Student: A lone glutamate sits midway along the strand that this 67-residue minibinder is designed to recognize. The target is an intracellular proteinase inhibitor BsuPI domain-containing protein from Bacillaceae.

Target: MKKFMLSILMGILLAGCGTDDSAPKDKPAQTVNGGGGKAIVANEVDATLTEKAPLTFQYEVKNQTEQAVSYDFTSSQRYDYSVKDKSGNELLLFSSVASFLQALGKETLAPGSTLAYEINLHNMNLDKGEYTLTVWMTPKGGPKYKTTTNFIVK

Starting binder: DDVEMEVYFDDNGNIVIIVKDDNREIELILDKKLFDPDFDAEEDNLEVKYKDGELTVRYKDMELRIR

Folding the sequences together gives this model.
């Protein structure tokens, strides 16, 4: 059940804020064996992009590490995406047509947990054909977890 | 499905919203420039809602959704 509390907290501004760098350095290569015994030692954040219905996609970012992972944001934007045609021409960049509020943000993702975003392309009025959708998170410091999938408009 | 939420003003007059559930913690700092410069009386018009993993903040004509 949701709880709502309004708290008034007087904070003291302190000099000497540390730099938050959310670029993880540990990227161990993991191999999944196809045998009956599987040992997956994942210490990385994994992203997937799946077409769940025609022109509706789910972008998921899963924290497969044993520690919480934090992301800083300089606006309300959380992700961006581009749609390209078969020739590689960019037909849409989401951030070029969307509006975002100037709201600083931080999101902390617990171990084993997933961030999920839904992307709907129905309003693009795409002709029949093959296309590519690329999605990424937009934290401070640059794009992360860029993921691409092909799709078809029938 | 325990959800904890805090909403408060920081020392600079910005609105800080913190939402925490079992999966994640969301912190938003809404710059006071997004609000009326005399915004003391308008705090009562700020709506903050967290449902089904979506944080919604409404103030007058502004609506922010973080999923």
């Amino acid at each position: 059940m949701k709880k709502f509390m309004l708290s008034i907290l007087m904070g003291i501004l302190l000099a000497g804020c540390g730099t938050d760098d959310s670029a993880p350095k540990d990227k161990p290569a993991q191999t999944v064996n196809g045998g009956g015994g599987k040992a997956i030692v994942a210490n990385e954040v994994d992203a997937t992009l799946t077409e769940k219905a025609p022109l509706t996609f789910q972008y998921e970012v899963k924290n497969q590490t044993e520690q919480a992972v934090s992301y800083d944001f300089t606006s309300s934007q959380r992700y961006d995406y581009s749609v390209k045609d078969k020739s590689g021409n960019e037909l849409l960049l989401f951030s070029s047509v969307a509006s975002f509020l100037q709201a600083l943000g931080k999101e902390t993702l617990a171990p084993g947990s997933t961030l999920a975003y839904e992307i709907n392309l129905h309003n693009m009025n795409l002709d029949k054909g093959e296309y590519t959708l690329t999605v990424w998170m937009t934290p401070k410091g640059g794009p992360k977890y860029k993921t691409t999938t092909n799709f078809i408009v029938k | 499905d325990d959800v904890e939420m805090e909403v408060y003003f920081d020392d600079n007059g910005n609105i800080v919203i913190i939402v925490k559930d079992d999966n994640r913690e969301i912190e938003l700092i809404l710059d006071k420039k997004l609000f009326d410069p005399d915004f003391d009386a308008e705090e009562d018009n700020l709506e903050v809602k967290y449902k089904d993993g979506e944080l919604t903040v409404r103030y007058k004509d502004m609506e922010l959704r973080i999923r």

How do they meet?

Tutor: Every structure and binding effect we discuss is computed, not measured. That glutamate, target Glu107, forms a salt bridge with binder Arg24. Binder residues 23, 25, 27 and 29 pair backbone to backbone with target Ala110, Thr108, Lys106 and Leu104, respectively. Binder Met62, Leu64 and Ile66 cover a patch formed by target Ser76, Arg78 and Leu101. We compare each variant with the template, the best binder so far.

Student: Is the variant with glutamate in place of Asn23 and valine in place of Ile66 predicted to be the better binder?

Tutor: No, predicted worse. Asn23 hydrogen-bonds to target Ser113, and Ile66 rests against target Ser76 and Arg78. The variant has no reliable placement, so neither mutation can be singled out.

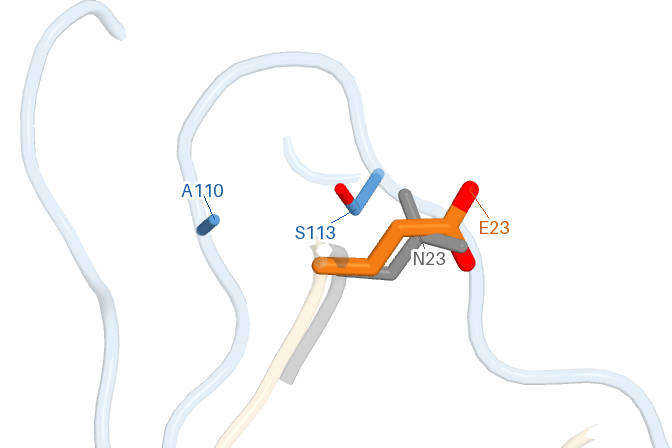
Glutamate (orange) in place of Asn23 (gray), with target Ala110 and Ser113 (blue). Each close-up shows one of several predicted models, with close polar atoms joined by dashes; the text goes by what most predictions agree on, which may be fewer bonds.

Student: With asparagine in place of Asp11 and arginine in place of Lys51, is binding tightened or loosened?

Tutor: Seemingly neither, as modelled. The binder shifts, but neither position holds a lasting contact with the target before or after.

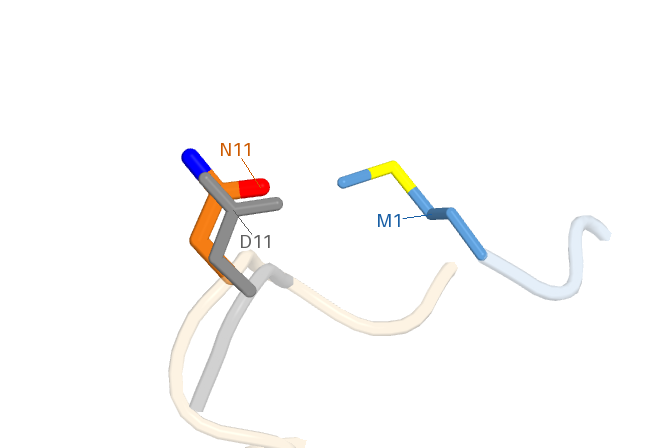
Asparagine in place of Asp11, overlaid, with target Met1.

Student: Is asparagine in place of Ile29 worth pursuing?

Tutor: Yes, it is predicted to bind better and becomes the template. Backbone pairing with target Leu104 persists, while the binder resettles and brings Leu30 against target Ala103. That added packing may explain the gain.

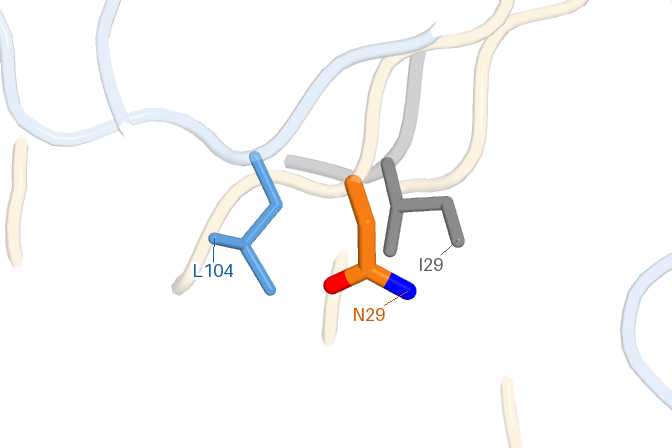
Asparagine in place of Ile29, with target Leu104.

Student: Do leucine in place of Phe35 and tyrosine in place of Arg67 hurt or help?

Tutor: They hurt predicted binding badly, leaving no dependable arrangement. Phe35 has no stable target contact and Arg67 only grazes target Glu107 and Tyr117, so the contacts don't explain it.

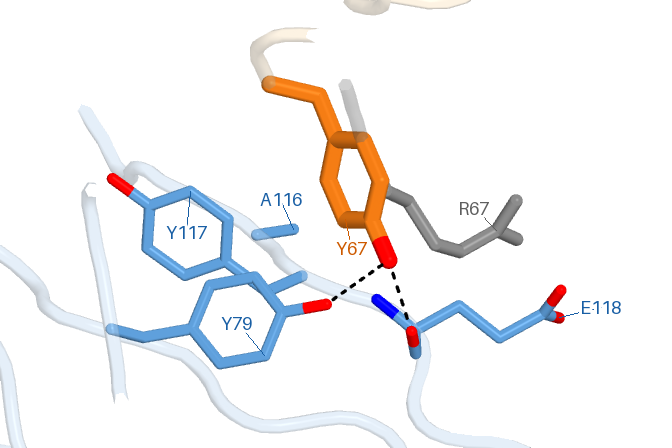
Tyrosine in place of Arg67, with target Tyr79, Ala116, Tyr117 and Glu118.

Student: Do lysine in place of Asp22 and tyrosine in place of Leu34 sacrifice binding strength?

Tutor: No, predicted strength is preserved. Position 22 stays at the fringe, by target Ala110. Leu34 lies against target Gln102 and Ala103, whereas tyrosine lies against Leu101 and Gln102 and hydrogen-bonds to the latter's backbone. Even with new contacts near the target's N-terminus, there is no net gain, so the template stays.

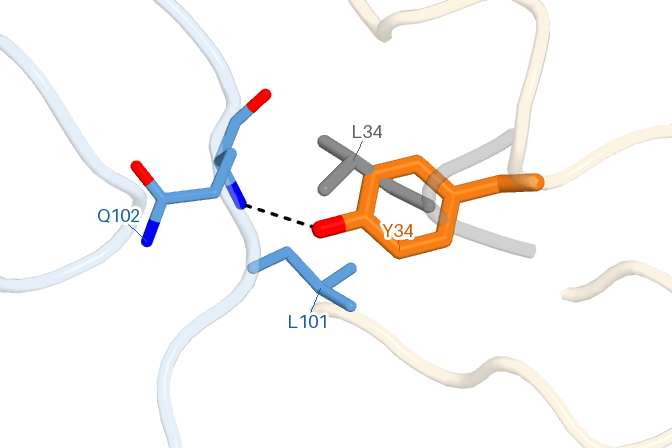
Tyrosine in place of Leu34, overlaid, with target Leu101 and Gln102.

Student: Do aspartate in place of Asn23 and isoleucine in place of Leu34 improve complementarity?

Tutor: No, computed binding worsens. Aspartate keeps asparagine's contacts, but position 34 loses target Ala103 and binder Ile66 loses target Ser76. Either the reduced packing or the added negative charge could be responsible.

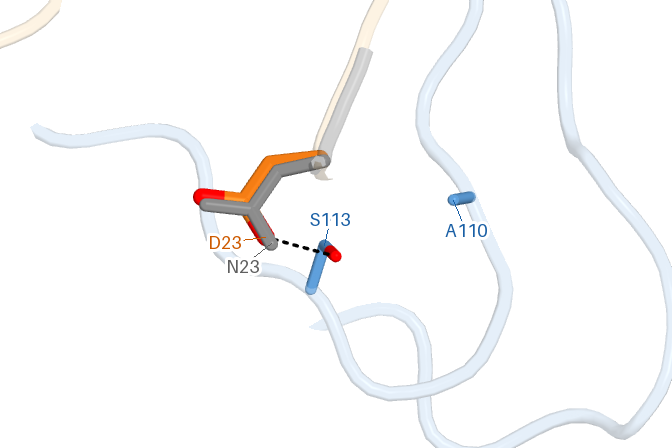
Aspartate in place of Asn23, overlaid, with target Ala110 and Ser113.

Student: Is threonine in place of Leu34 predicted to give the better binder?

Tutor: No, predicted worse. Leucine's packing against target Gln102 and Ala103 dwindles to a brush with Gln102. The short, polar threonine probably covers too little of this surface.

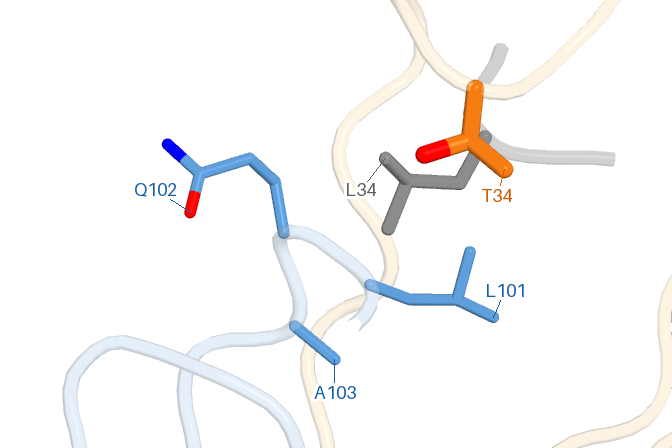
Threonine in place of Leu34, with target Leu101, Gln102 and Ala103.

Student: With arginine in place of Asn23 and isoleucine in place of Leu30, is binding tightened or loosened?

Tutor: Tightened, by the look of the prediction, and both enter the template. Arginine keeps the pairing with target Ala110 and trades a hydrogen bond to Ser113 for one to the backbone of target Thr114. Position 30 still meets target Ala103. Arginine's reach may help, though its effect isn't isolated.

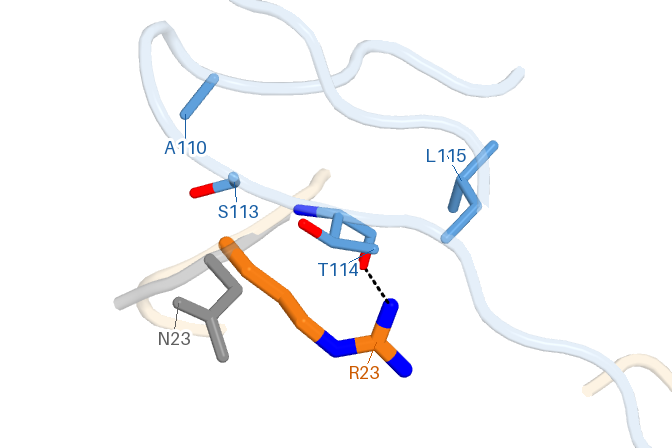
Arginine in place of Asn23, with target Ala110, Ser113, Thr114 and Leu115.

Student: Is the variant with glutamine in place of Glu25, aspartate in place of Glu27 and tyrosine in place of Leu34 worth pursuing?

Tutor: Yes, it is expected to bind better, and all three carry forward. The strand pairing holds, and Asp27 now leans on target Lys106, whose charge complements it. Tyr34 adds a hydrogen bond to the backbone of target Gln102, and binder Lys33 also bonds to that residue. Together these apparently outweigh lost packing on target Glu107 and Ser76.

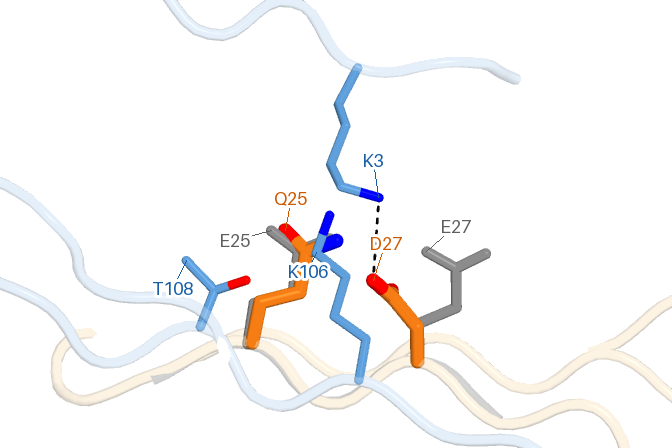
Aspartate in place of Glu27 and glutamine in place of Glu25, with target Lys3, Lys106 and Thr108.

Student: Does isoleucine in place of Asn29 hurt or help?

Tutor: Neither, in the prediction, so the template keeps asparagine. Both residues pair with target Leu104 through the backbone. Asparagine's earlier advantage seems to depend on the surrounding sequence.

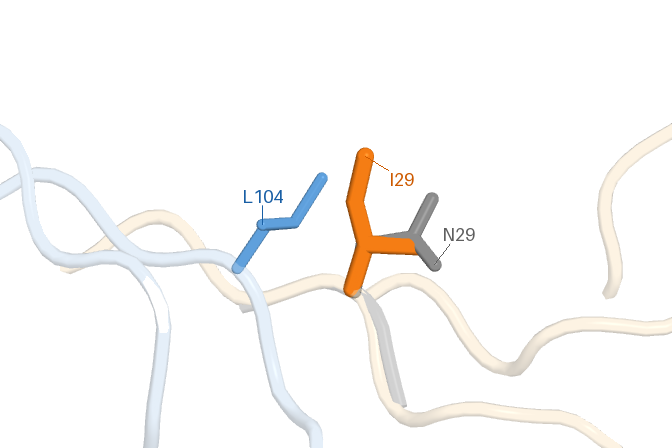
Isoleucine in place of Asn29, overlaid, with target Leu104.

Student: Do serine in place of Asn29 and valine in place of Leu64 sacrifice strength?

Tutor: No, modelled strength is preserved, and the template stands. Serine maintains the pairing with target Leu104. The smaller valine keeps target Leu101 but gives up Ser76, perhaps offset by binder Ile66 reaching Ser76 and Ile30 reaching Leu101.

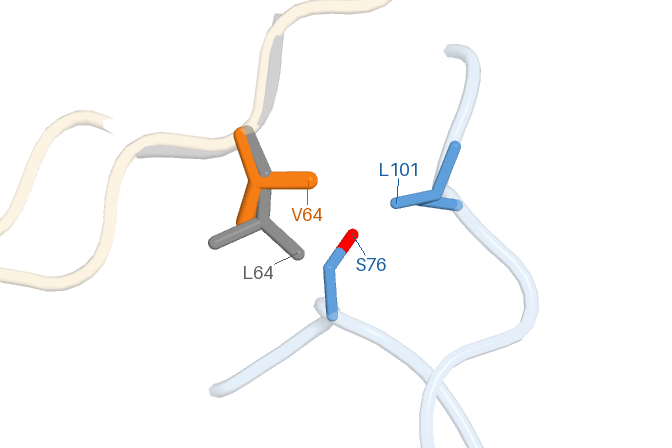
Valine in place of Leu64, overlaid, with target Ser76 and Leu101.

Student: Do lysine in place of Ile66 and methionine in place of Arg67 improve complementarity?

Tutor: No, predicted binding worsens sharply, and the binder cannot be placed with confidence. Ile66 sits against target Arg78, which could repel a lysine. Losing Arg67 may also matter, although it only skims target Ala116 and Tyr117.

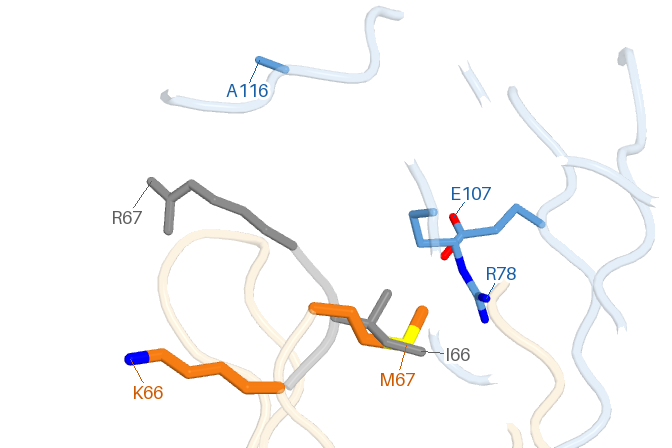
Lysine in place of Ile66 and methionine in place of Arg67, laid onto the template's pose, with target Arg78, Glu107 and Ala116.

Student: Is the variant with valine in place of Tyr8, isoleucine in place of Arg23 and tyrosine in place of Ile26 predicted to bind better?

Tutor: No, predicted far worse, with no trustworthy placement. Isoleucine's side chain cannot hydrogen-bond near target Thr114, and tyrosine might crowd the strand by target Lys106 and Glu107. Tyr8 has no regular target partner here, but any of the three could contribute.

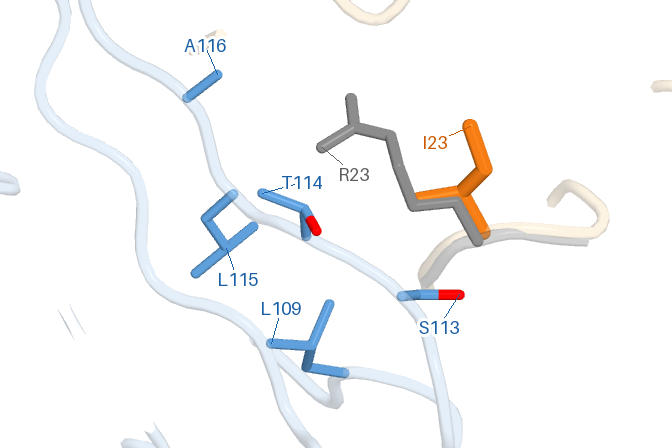
Isoleucine in place of Arg23, laid onto the template's pose, with target Leu109 and Ser113 through Ala116.

Student: With glutamate in place of Asp27 and isoleucine in place of Asn29, is binding tightened or loosened?

Tutor: Seemingly neither, as computed, so neither is kept. Both backbone pairings survive. Position 27 stops leaning on target Lys106 while binder Ile26 regains target Glu107, possibly an even trade.

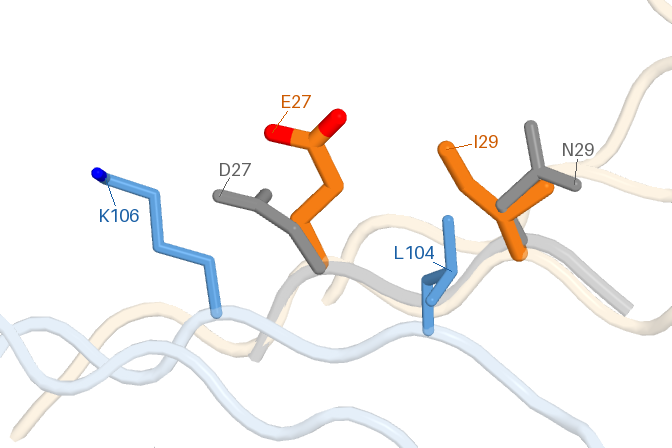
Glutamate in place of Asp27 and isoleucine in place of Asn29, overlaid, with target Leu104 and Lys106.

Student: Are valine in place of Phe9 and isoleucine in place of Asn29 worth pursuing?

Tutor: Yes, predicted binding improves, making this the template. Position 29 still pairs with target Leu104. Since isoleucine alone is neutral there, valine likely makes the difference. The binder shifts, but neither Phe9 nor Val9 steadily touches the target, so the effect seems indirect.

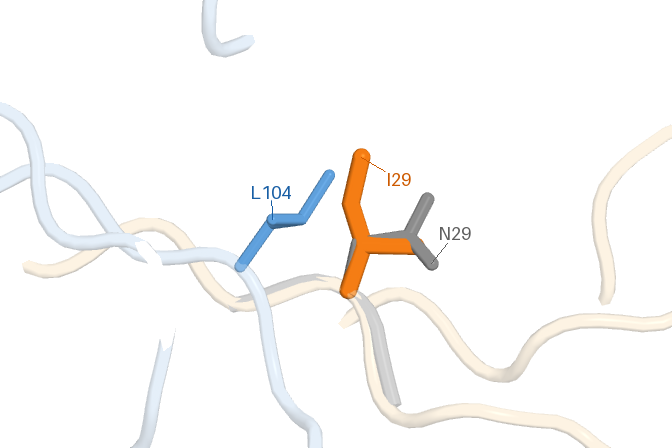
Isoleucine in place of Asn29, overlaid, with target Leu104.

Student: Does glutamate in place of Lys51 hurt or help?

Tutor: It hurts modelled binding. Neither residue engages the target, yet the binder moves: Asp27 loses its packing on target Lys106, and Asp31 its backbone bond and packing with target Gln102. The charge reversal may act from a distance.

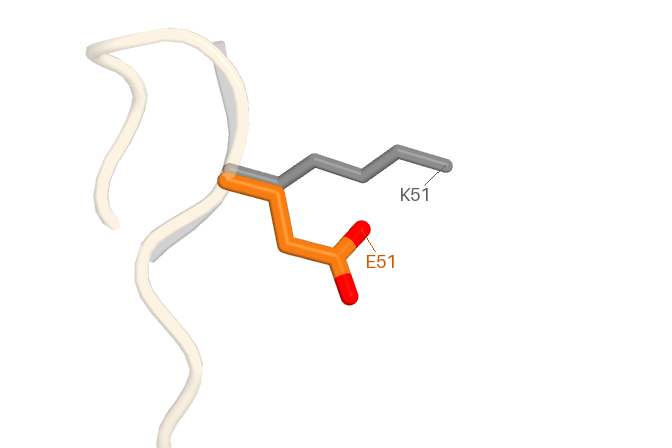
Glutamate in place of Lys51, overlaid, with no target residue near enough to draw.

Student: Do glutamate in place of Asp27 and leucine in place of Met62 sacrifice strength?

Tutor: Yes, predicted strength drops. Packing on target Lys106 is again exchanged for Ile26 meeting target Glu107, and leucine still reaches target Leu101. That exchange is tolerated in an earlier variant, which casts suspicion on losing the flexible methionine without proving it.

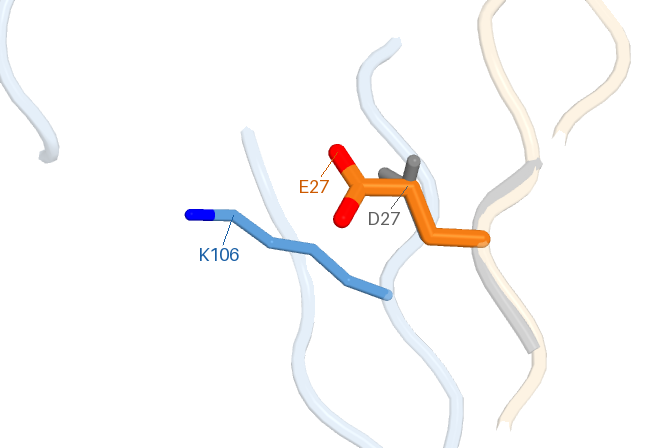
Glutamate in place of Asp27, overlaid, with target Lys106.

Student: Do glutamine in place of Lys33, leucine in place of Tyr34 and phenylalanine in place of Arg67 improve complementarity?

Tutor: No, computed binding is far worse, and no convincing complex emerges. The variant replaces two residues that hydrogen-bond to target Gln102, along with the arginine bordering target Ala116 and Tyr117. Their shares can't be separated.

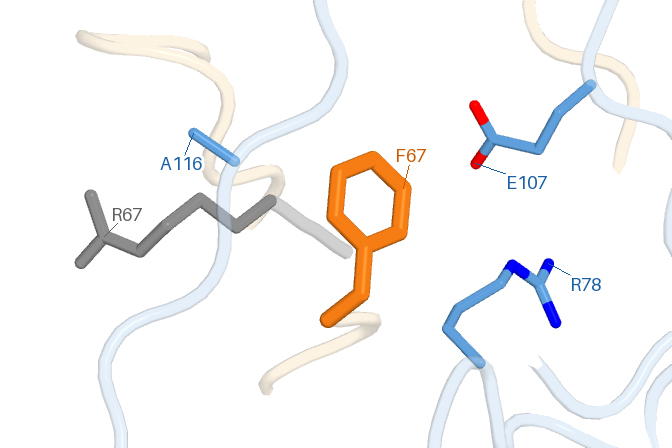
Phenylalanine in place of Arg67, laid onto the template's pose, with target Arg78, Glu107 and Ala116.

Student: Which design comes out best?

Tutor: The template carrying Val9, Arg23, Gln25, Asp27, Ile30 and Tyr34, with Ile29 restored. It is predicted to bind far better than the start, with a confidently modelled interface.

Its sequence: DDVEMEVYVDDNGNIVIIVKDDRRQIDLIIDKKYFDPDFDAEEDNLEVKYKDGELTVRYKDMELRIR

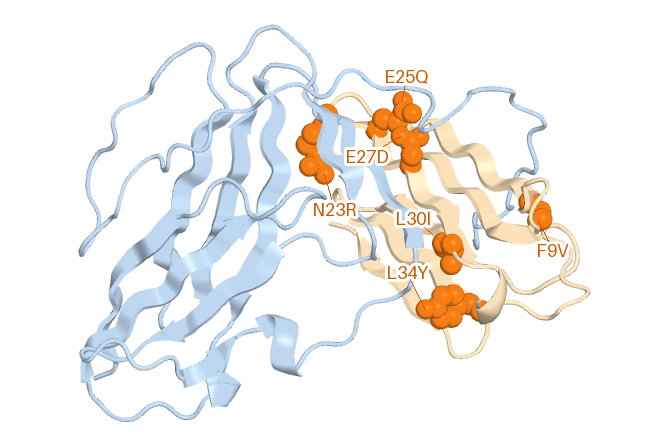
The final complex, with the target pale blue, the binder pale orange and side chains that differ from the start as orange spheres.

Student: What does this target want from a binder?

Tutor: The predictions favor a strand whose positions 23, 25, 27, 29 and 31 pair with the target backbone from Ala110 to Gln102. Position 29 accepts several side chains. The favored design has a long hydrogen-bond donor at 23, arginine at 24 for target Glu107, and aspartate at 27 beside target Lys106. Lysine at 33 and tyrosine at 34 hold target Gln102, while hydrophobic residues at 62, 64 and 66 cover target Leu101, Ser76 and Arg78.

The predictions disfavor threonine at 34 and glutamate at 51. More tentatively, because these mutations only occur alongside others, they argue against acidic residues or isoleucine at 23, and against replacing Met62, Ile66 or especially Arg67.